# Reading a minibinder interface, side chain by side chain

The target was a DNA methylase adenine-specific domain-containing protein from Empedobacter, possibly just one domain of it, and the binder was a helical miniprotein of 63 residues.

Target sequence: MKKLLNIEDLQDLPSGIEKILFSEKKEEFFFKLLDMHDWDLSYDWFQNMYEEEIAQRKQNKQDFTPNSIGVLLSNLTGIIKGKIYEPTAGNGSLIISNWNYRREKLAEEFNTEDHPVECWELSNRSIPILLFNLSIRGIVGEVYHGDVLTKEIKAKYILSKNNQFSKIEKL

Starting binder: MTQEELMAVAEYLLRQFELQRRMNGLSERKSRLYRQIKRQLEAGDVDREVLVEAYFEIQKRYQ

Folding the sequences together gives this model.
Amino acid sequence: MKKLLNIEDLQDLPSGIEKILFSEKKEEFFFKLLDMHDWDLSYDWFQNMYEEEIAQRKQNKQDFTPNSIGVLLSNLTGIIKGKIYEPTAGNGSLIISNWNYRREKLAEEFNTEDHPVECWELSNRSIPILLFNLSIRGIVGEVYHGDVLTKEIKAKYILSKNNQFSKIEKL
Amino acid sequence: MTQEELMAVAEYLLRQFELQRRMNGLSERKSRLYRQIKRQLEAGDVDREVLVEAYFEIQKRYQ
């Protein structure tokens, strides 16, 4: 991972991803990561790298992961249509979980363009990872880098269809 | 779903209610659901149907 992103420390993971997302190497990088993860789009691949560093310092916490909560919410509610709306998106784990739930339930009828996202995230470190997670899945919609409580917007991103991956436009 | 799973969802929903309270306060209906979930969570006896109602009520803010 670090070598693929040309970074020396996991602290630089967000900036490394950001550079690639807005470069001509984005799709090549996406295919390499898809192959590395056996094309498993059901969860956030970066969650373990980031959360493991924090969890190792806290030791022995028995918490449900964001992905597992997203799966439970999907099974609890049965939501398979409409906009996916997340006011505190983080890396996008809950978005991914419901998106994947819809994909599994709809099977051959699933078209990711029919399941747009609108989400908010304040963290500078989370936004590149969030954008990566949406783009590699071909998810379309709007990402607000900003404070959902005050509605202050630092940046807005539009994700639109571009082959199997979504194109990211910073406004 | 197990009680452990229901309790994990309940904790998530309480955090979402807290977010909405900080944004604009909670309606009386949301306040009742918040207190009901909190009480059930403390008792370790979370009701699935209350969580479903709470989730859809929370989503009204974002739709």

The starting design rested on a largely nonpolar surface. Its first helix ran from target F64 and L72, past I69, L73 and L94, to P87 and L149. Its third helix covered target L76, T77 and I79 and reached Y85. All structures and binding outcomes here were computed, and none was measured.

Each mutant was compared with the parent, meaning the best design up to that point. Replacements always refer to the binder.

## 1. E5L

E5, in the first helix, lay against target F64 and L72. Predicted affinity fell sharply, and the mutant could not be placed reliably on the target. Leucine looked suited to such nonpolar neighbors, but the glutamate apparently supplied something that hydrophobicity could not.

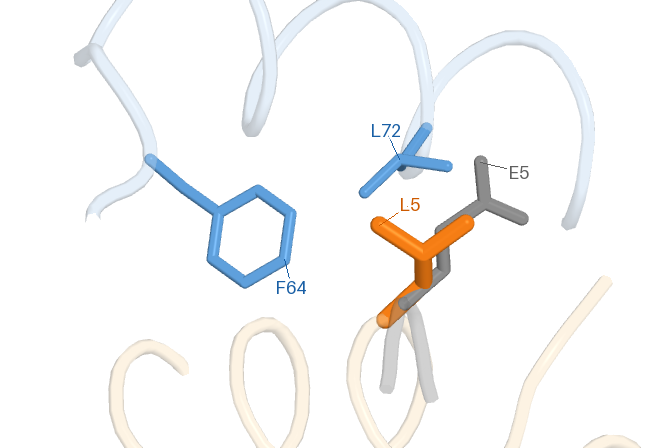
E5L beside target F64 and L72, with the old side chain gray, the new one orange and target residues blue. Each close-up shows one of several predicted models, with close polar atoms joined by dashes; some don't hold up in repeat predictions, and the text doesn't count them.

## 2. Y55Q

Y55, in the third helix, touched target L73, T77 and I79. The mutant was predicted to bind more tightly and became the parent. Glutamine kept target L73 and T77 and let go of I79, while binder M23 gained target V148 and binder F56 gained target T77. A slimmer side chain may have let the helices settle more comfortably.

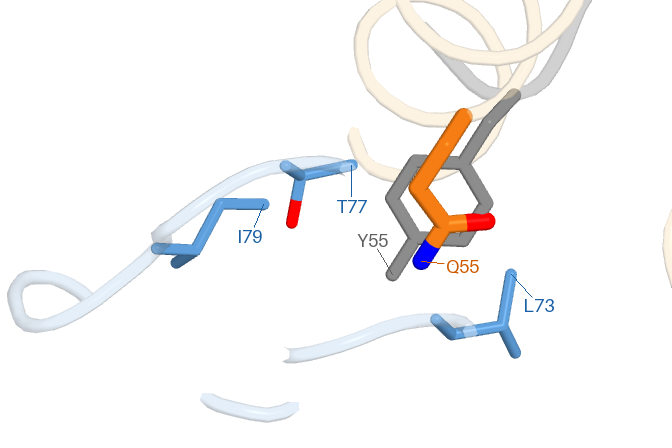
Y55Q with target L73, T77 and I79.

## 3. E5K + M23E + Y62F

E5 touched target F64 and L72, M23 met target V148 and L149, and Y62 leaned on target Y85. This mutant was a much poorer predicted binder. K5 kept the same neighbors, E23 traded its nonpolar partners for a salt bridge to target K151, and F62 had no lasting contact. Charge reversal at position 5 or lost packing could have been responsible.

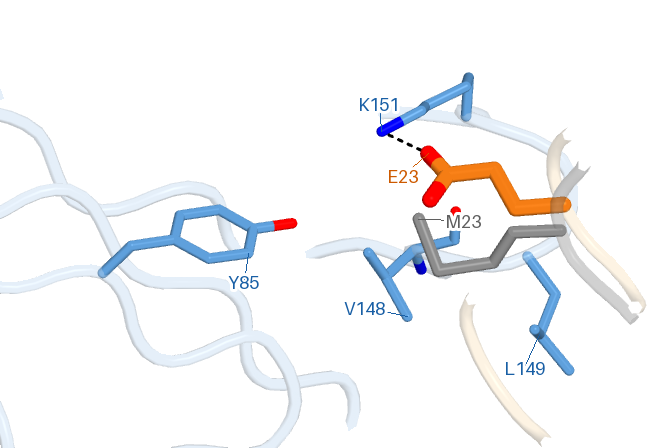
M23E with target Y85, V148, L149 and K151.

## 4. M1R + R48A + Y62F

The N-terminal M1 touched target L72 and L76. R48, in the third helix, lay on target L76 and hydrogen-bonded to its backbone, and Y62 met target Y85. Predicted affinity was essentially unchanged, so the parent stayed. R1 kept only target L76, A48 just grazed it, and F62 lost its partner. New contacts from binder L6 and V9 to target L76 may have compensated.

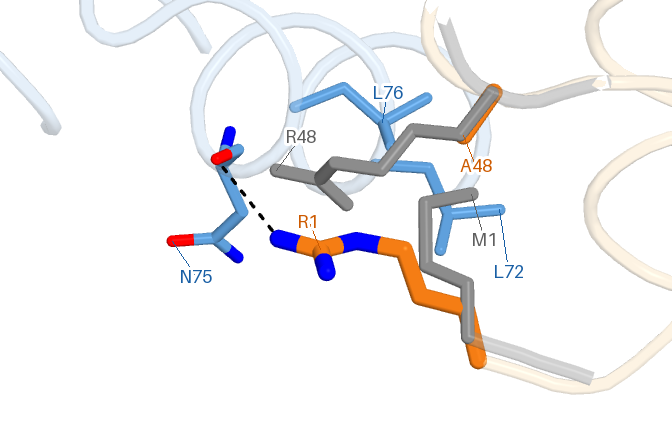
M1R and R48A near target L72, N75 and L76.

## 5. E5I + R22I + R61Y

E5 sat against target F64 and L72, and R22 against target L149. R61, late in the third helix, formed a salt bridge with target E118 but lay near the like charge of target K83. The mutant came out far behind in the prediction, with no dependable binding arrangement. Losing E5 was a plausible cause, although the replacements could not be separated.

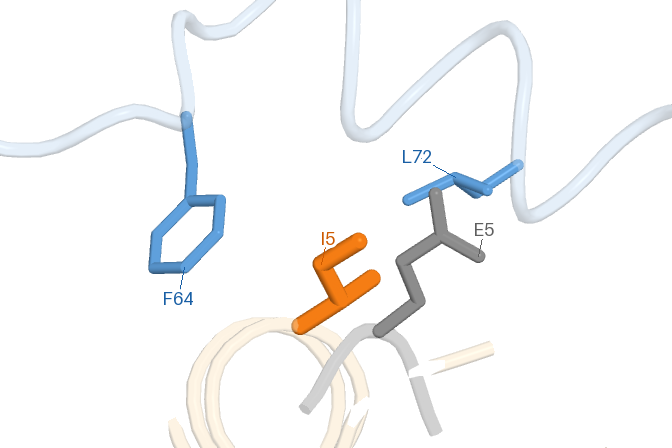
E5I with target F64 and L72.

## 6. Q55W

Q55 rested on target L73 and T77. With tryptophan there, the design was predicted to bind far worse. The ring touched the same residues, but binder F56 lost target T77. Together with the tyrosine result, this suggested that bulky aromatics at position 55 hindered the seating of the third helix.

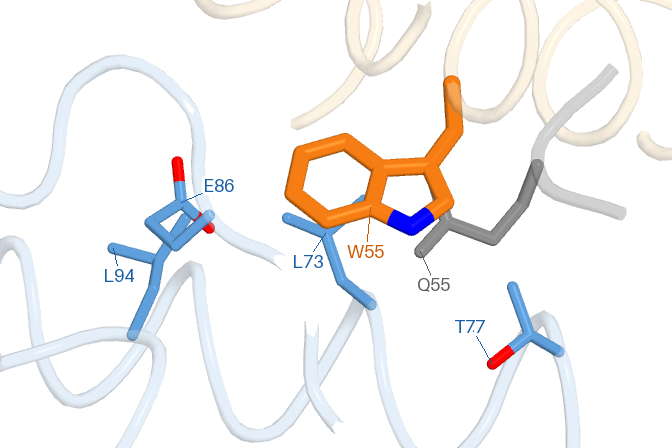
Q55W with target L73, T77, E86 and L94.

## 7. A8R

A8 presented its methyl group to target F64 from the first helix. Predicted affinity fell. Arginine reached target P66 and I69 and hydrogen-bonded to the backbone of target N67, but neither it nor binder E5 still packed against target F64. The new interactions probably did not repay the loss of that close fit.

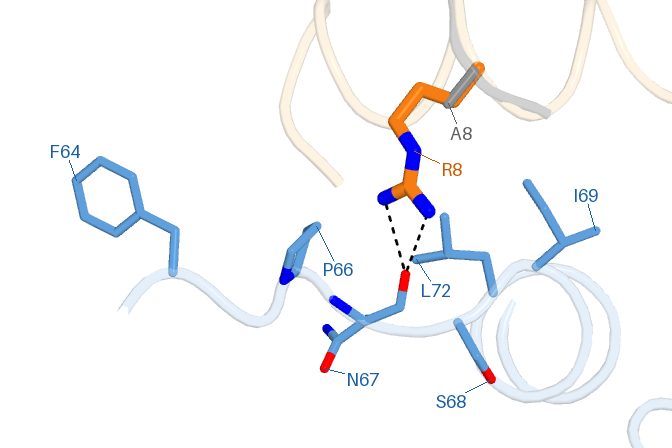
A8R among target F64, P66, N67 and I69.

## 8. Y12L

Y12, midway along the first helix, contacted target I69, L73 and L94. The mutant was predicted to bind much more weakly. Leucine no longer reached target L73, binder E5 lost target F64, and binder F56 lost target T77. The shorter side chain likely underfilled a central site that steadied both helices.

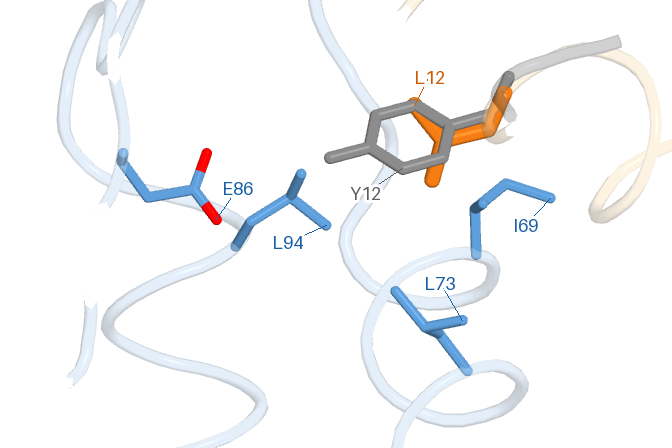
Y12L with target I69, L73, E86 and L94.

## 9. Y62M

Y62, near the C-terminus, packed against target Y85. The prediction put the mutant about level with the parent, which was retained. Methionine made no persistent contact, suggesting that this peripheral ring contributed little in this parent.

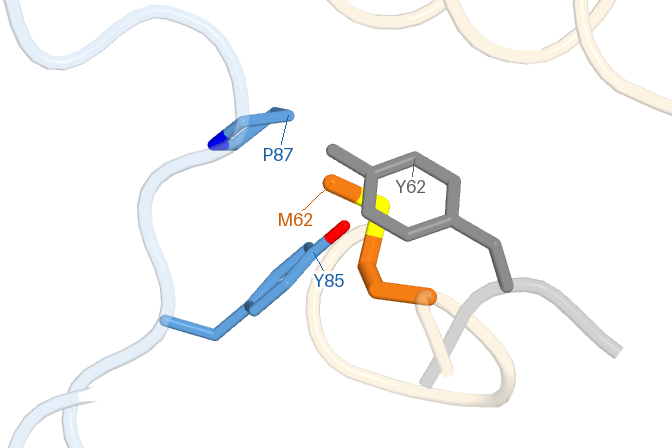
Y62M near target Y85 and P87.

## 10. E5V

The parent's E5 lay against target F64 and L72. A large drop in predicted affinity followed the replacement. Valine still touched both, so the contacts did not explain the loss. As with leucine, removing the carboxylate may have mattered more than adding nonpolar surface.

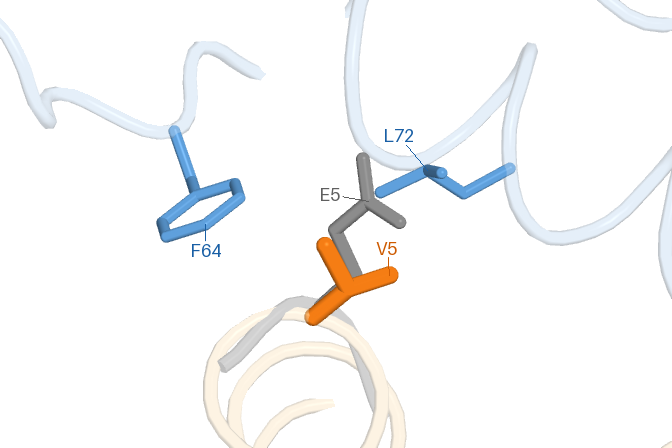
E5V with target F64 and L72.

## 11. Y62F

This replacement removed the hydroxyl from Y62, whose ring met target Y85. The mutant was predicted to bind about as well as the parent and was not kept. Phenylalanine preserved the contact, so the hydroxyl seemed dispensable.

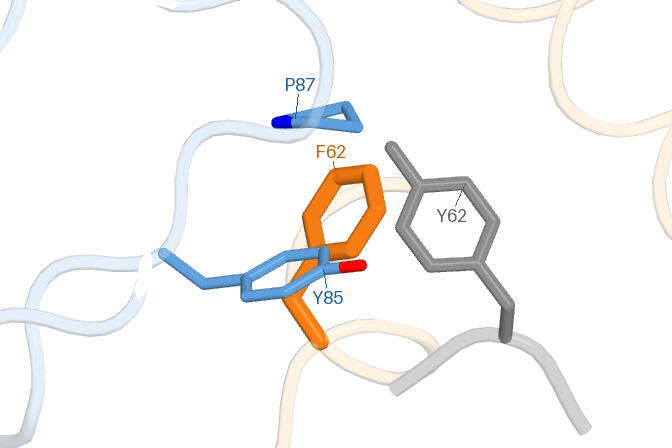
Y62F near target Y85 and P87, with the old binder superimposed on the new pose.

## 12. E5R + L19I + L51A

E5 touched target F64 and L72, and L19, further along the first helix, met target P87 and L149. L51, in the third helix, only brushed target L76. The result was a far poorer predicted binder whose position on the target was uncertain. That fitted the other losses of E5, though branching at position 19 or trimming position 51 could also have contributed.

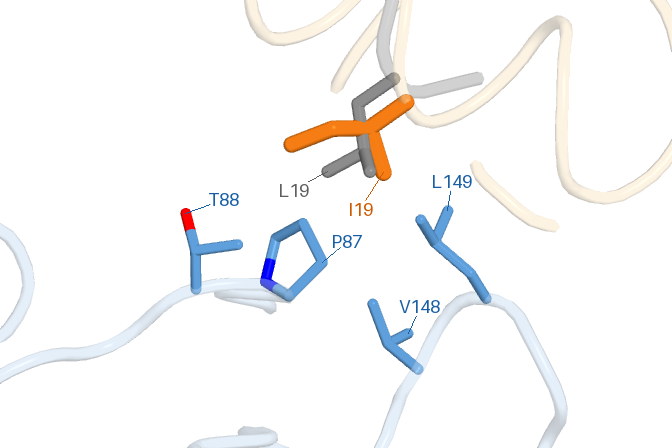
L19I with target P87, T88, V148 and L149.

## 13. L13I + R21E + F56E

In the first helix, L13 grazed target L73 and R21 had no regular partner. In the third, F56 lay on target T77 and I79. This mutant came out ahead in the prediction and became the parent. None of the new side chains held a contact, and binder M1 lost target L76, so the contacts left the gain unexplained. The shift toward negative charge might have helped, but no replacement was tested alone.

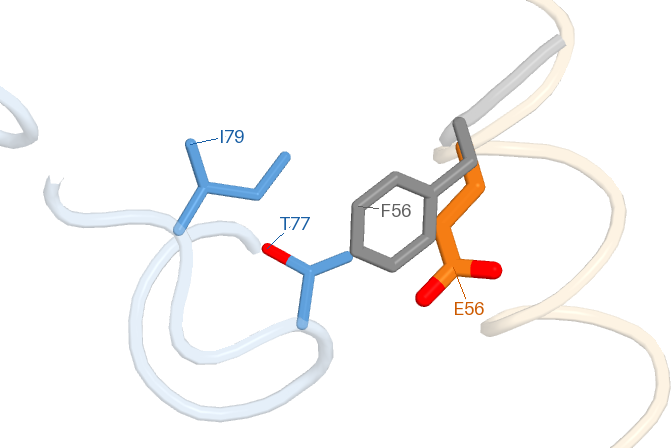
F56E near target T77 and I79.

## 14. R61Y

R61 formed a salt bridge with target E118. Predicted affinity rose, and the replacement was carried forward. Tyrosine had no stable target contact itself, but binder Y62 gained target P87 and binder Q63 hydrogen-bonded to the backbone of target K83. Giving up the salt bridge may have freed the C-terminus to fit better.

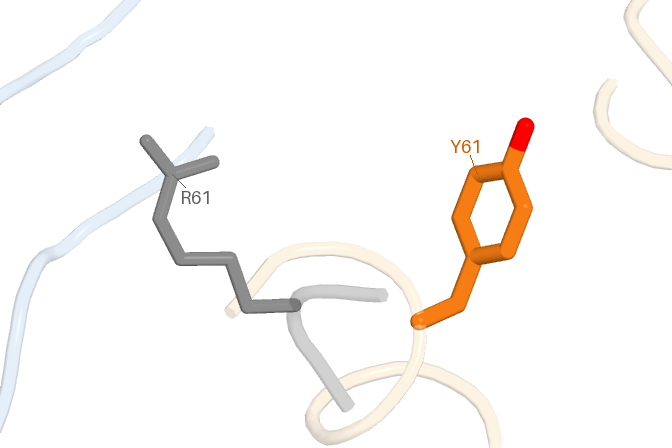
R61Y, with the old binder superimposed on the new pose and no target residue near enough to draw.

## 15. E5L + V9W + Q59I

E5 contacted target F64 and L72, V9 met target L72 one turn later, and Q59 touched target I79 from the third helix. The mutant was predicted to bind far more weakly, and no trustworthy complex emerged. E5L alone had done the same in the starting design, so little could be learned about its companions.

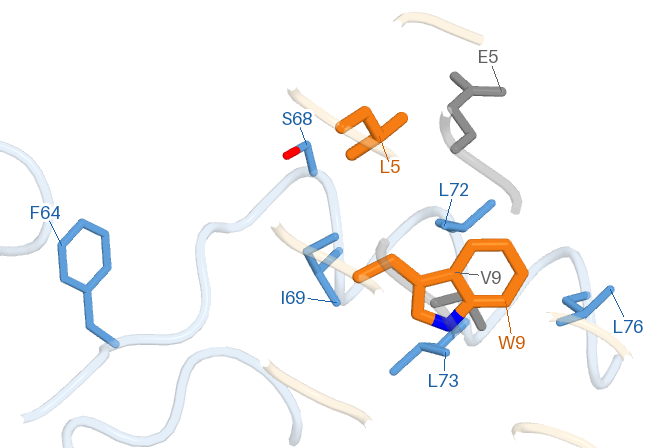
V9W and E5L near target F64, I69, L72 and L73.

## 16. R35Q

R35, in the second helix, had no sustained contact with the target. Predicted affinity held roughly steady, and the parent was kept. Glutamine made no contact either, so removing this distant charge appeared to matter little.

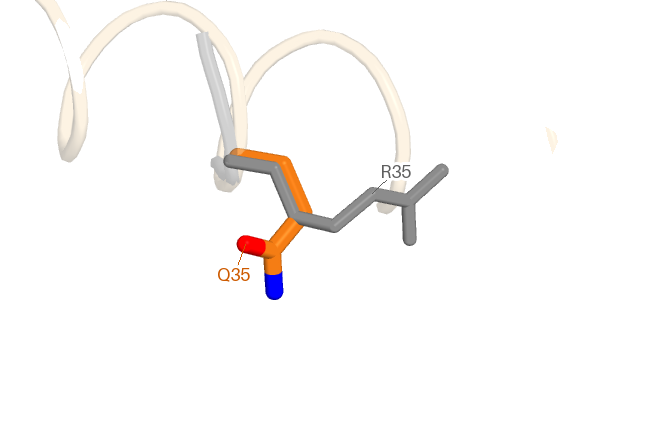
R35Q, with no target residue near enough to draw.

## 17. Y62I

In the current parent, Y62 touched both Y85 and P87 of the target. The mutant was predicted to bind worse. Isoleucine kept only target Y85, and binder L51 lost target L76. Methionine and phenylalanine had been tolerated in an earlier parent, so either the contact with target P87 had become useful or a β-branched side chain suited this helix end poorly.

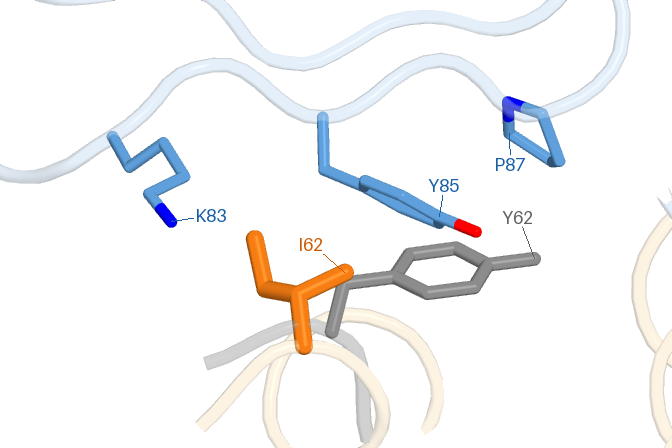
Y62I with target K83, Y85 and P87.

## 18. M23E

M23, late in the first helix, packed against target V148. This mutant came out behind in the prediction. Glutamate formed a salt bridge with target K151 but left V148, and binder Y62 lost target P87. The ion pair, probably exposed to water, seemed worth less than the nonpolar packing it displaced.

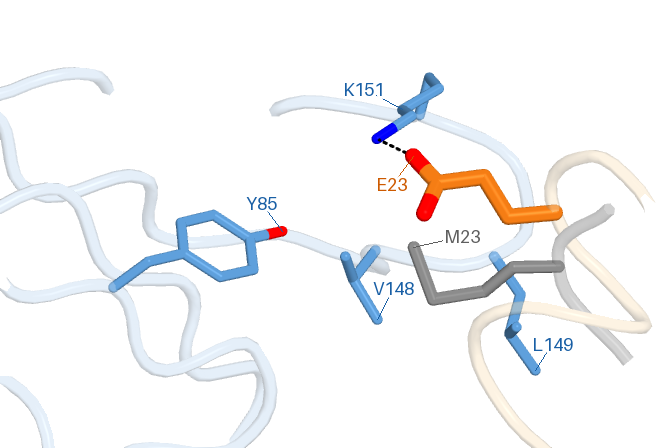
M23E with target Y85, V148, L149 and K151.

## The final design and what the target favored

The best design was mutant 14, carrying L13I + R21E + Y55Q + F56E + R61Y. It was predicted to bind far better than the starting design, with a confidently modelled interface.

Final binder: MTQEELMAVAEYILRQFELQERMNGLSERKSRLYRQIKRQLEAGDVDREVLVEAQEEIQKYYQ

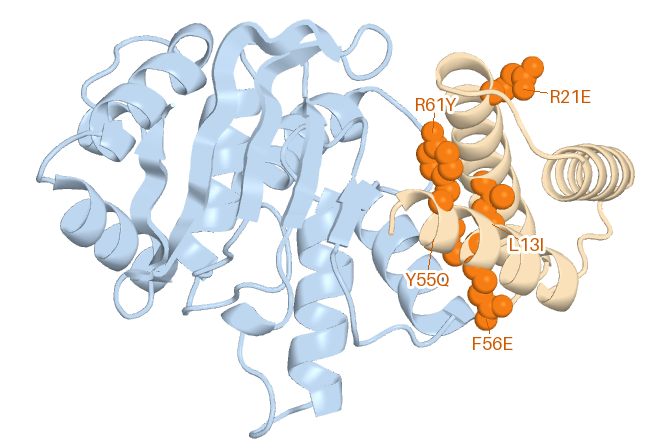
The final complex, with the target pale blue, the binder pale orange and side chains that differ from the start as orange spheres.

Along the first helix, the predictions favored glutamate at position 5 beside target F64 and L72, a small residue at 8 against target F64, and tyrosine at 12 over target I69, L73 and L94. They also preferred methionine at 23 against target V148. Binder L19 and R22 covered target L149, though neither was tested alone.

Along the third helix, they favored glutamine over aromatics at 55, against target L73 and T77, while binder R48, L51 and V52 covered target L76. Tyrosine was preferred to arginine at 61 and to isoleucine at 62, where the ring met target Y85 and P87.

The predictions argued against replacing E5, enlarging A8, shrinking Y12, or trading close nonpolar packing for a salt bridge or hydrogen bond at the edge of the site.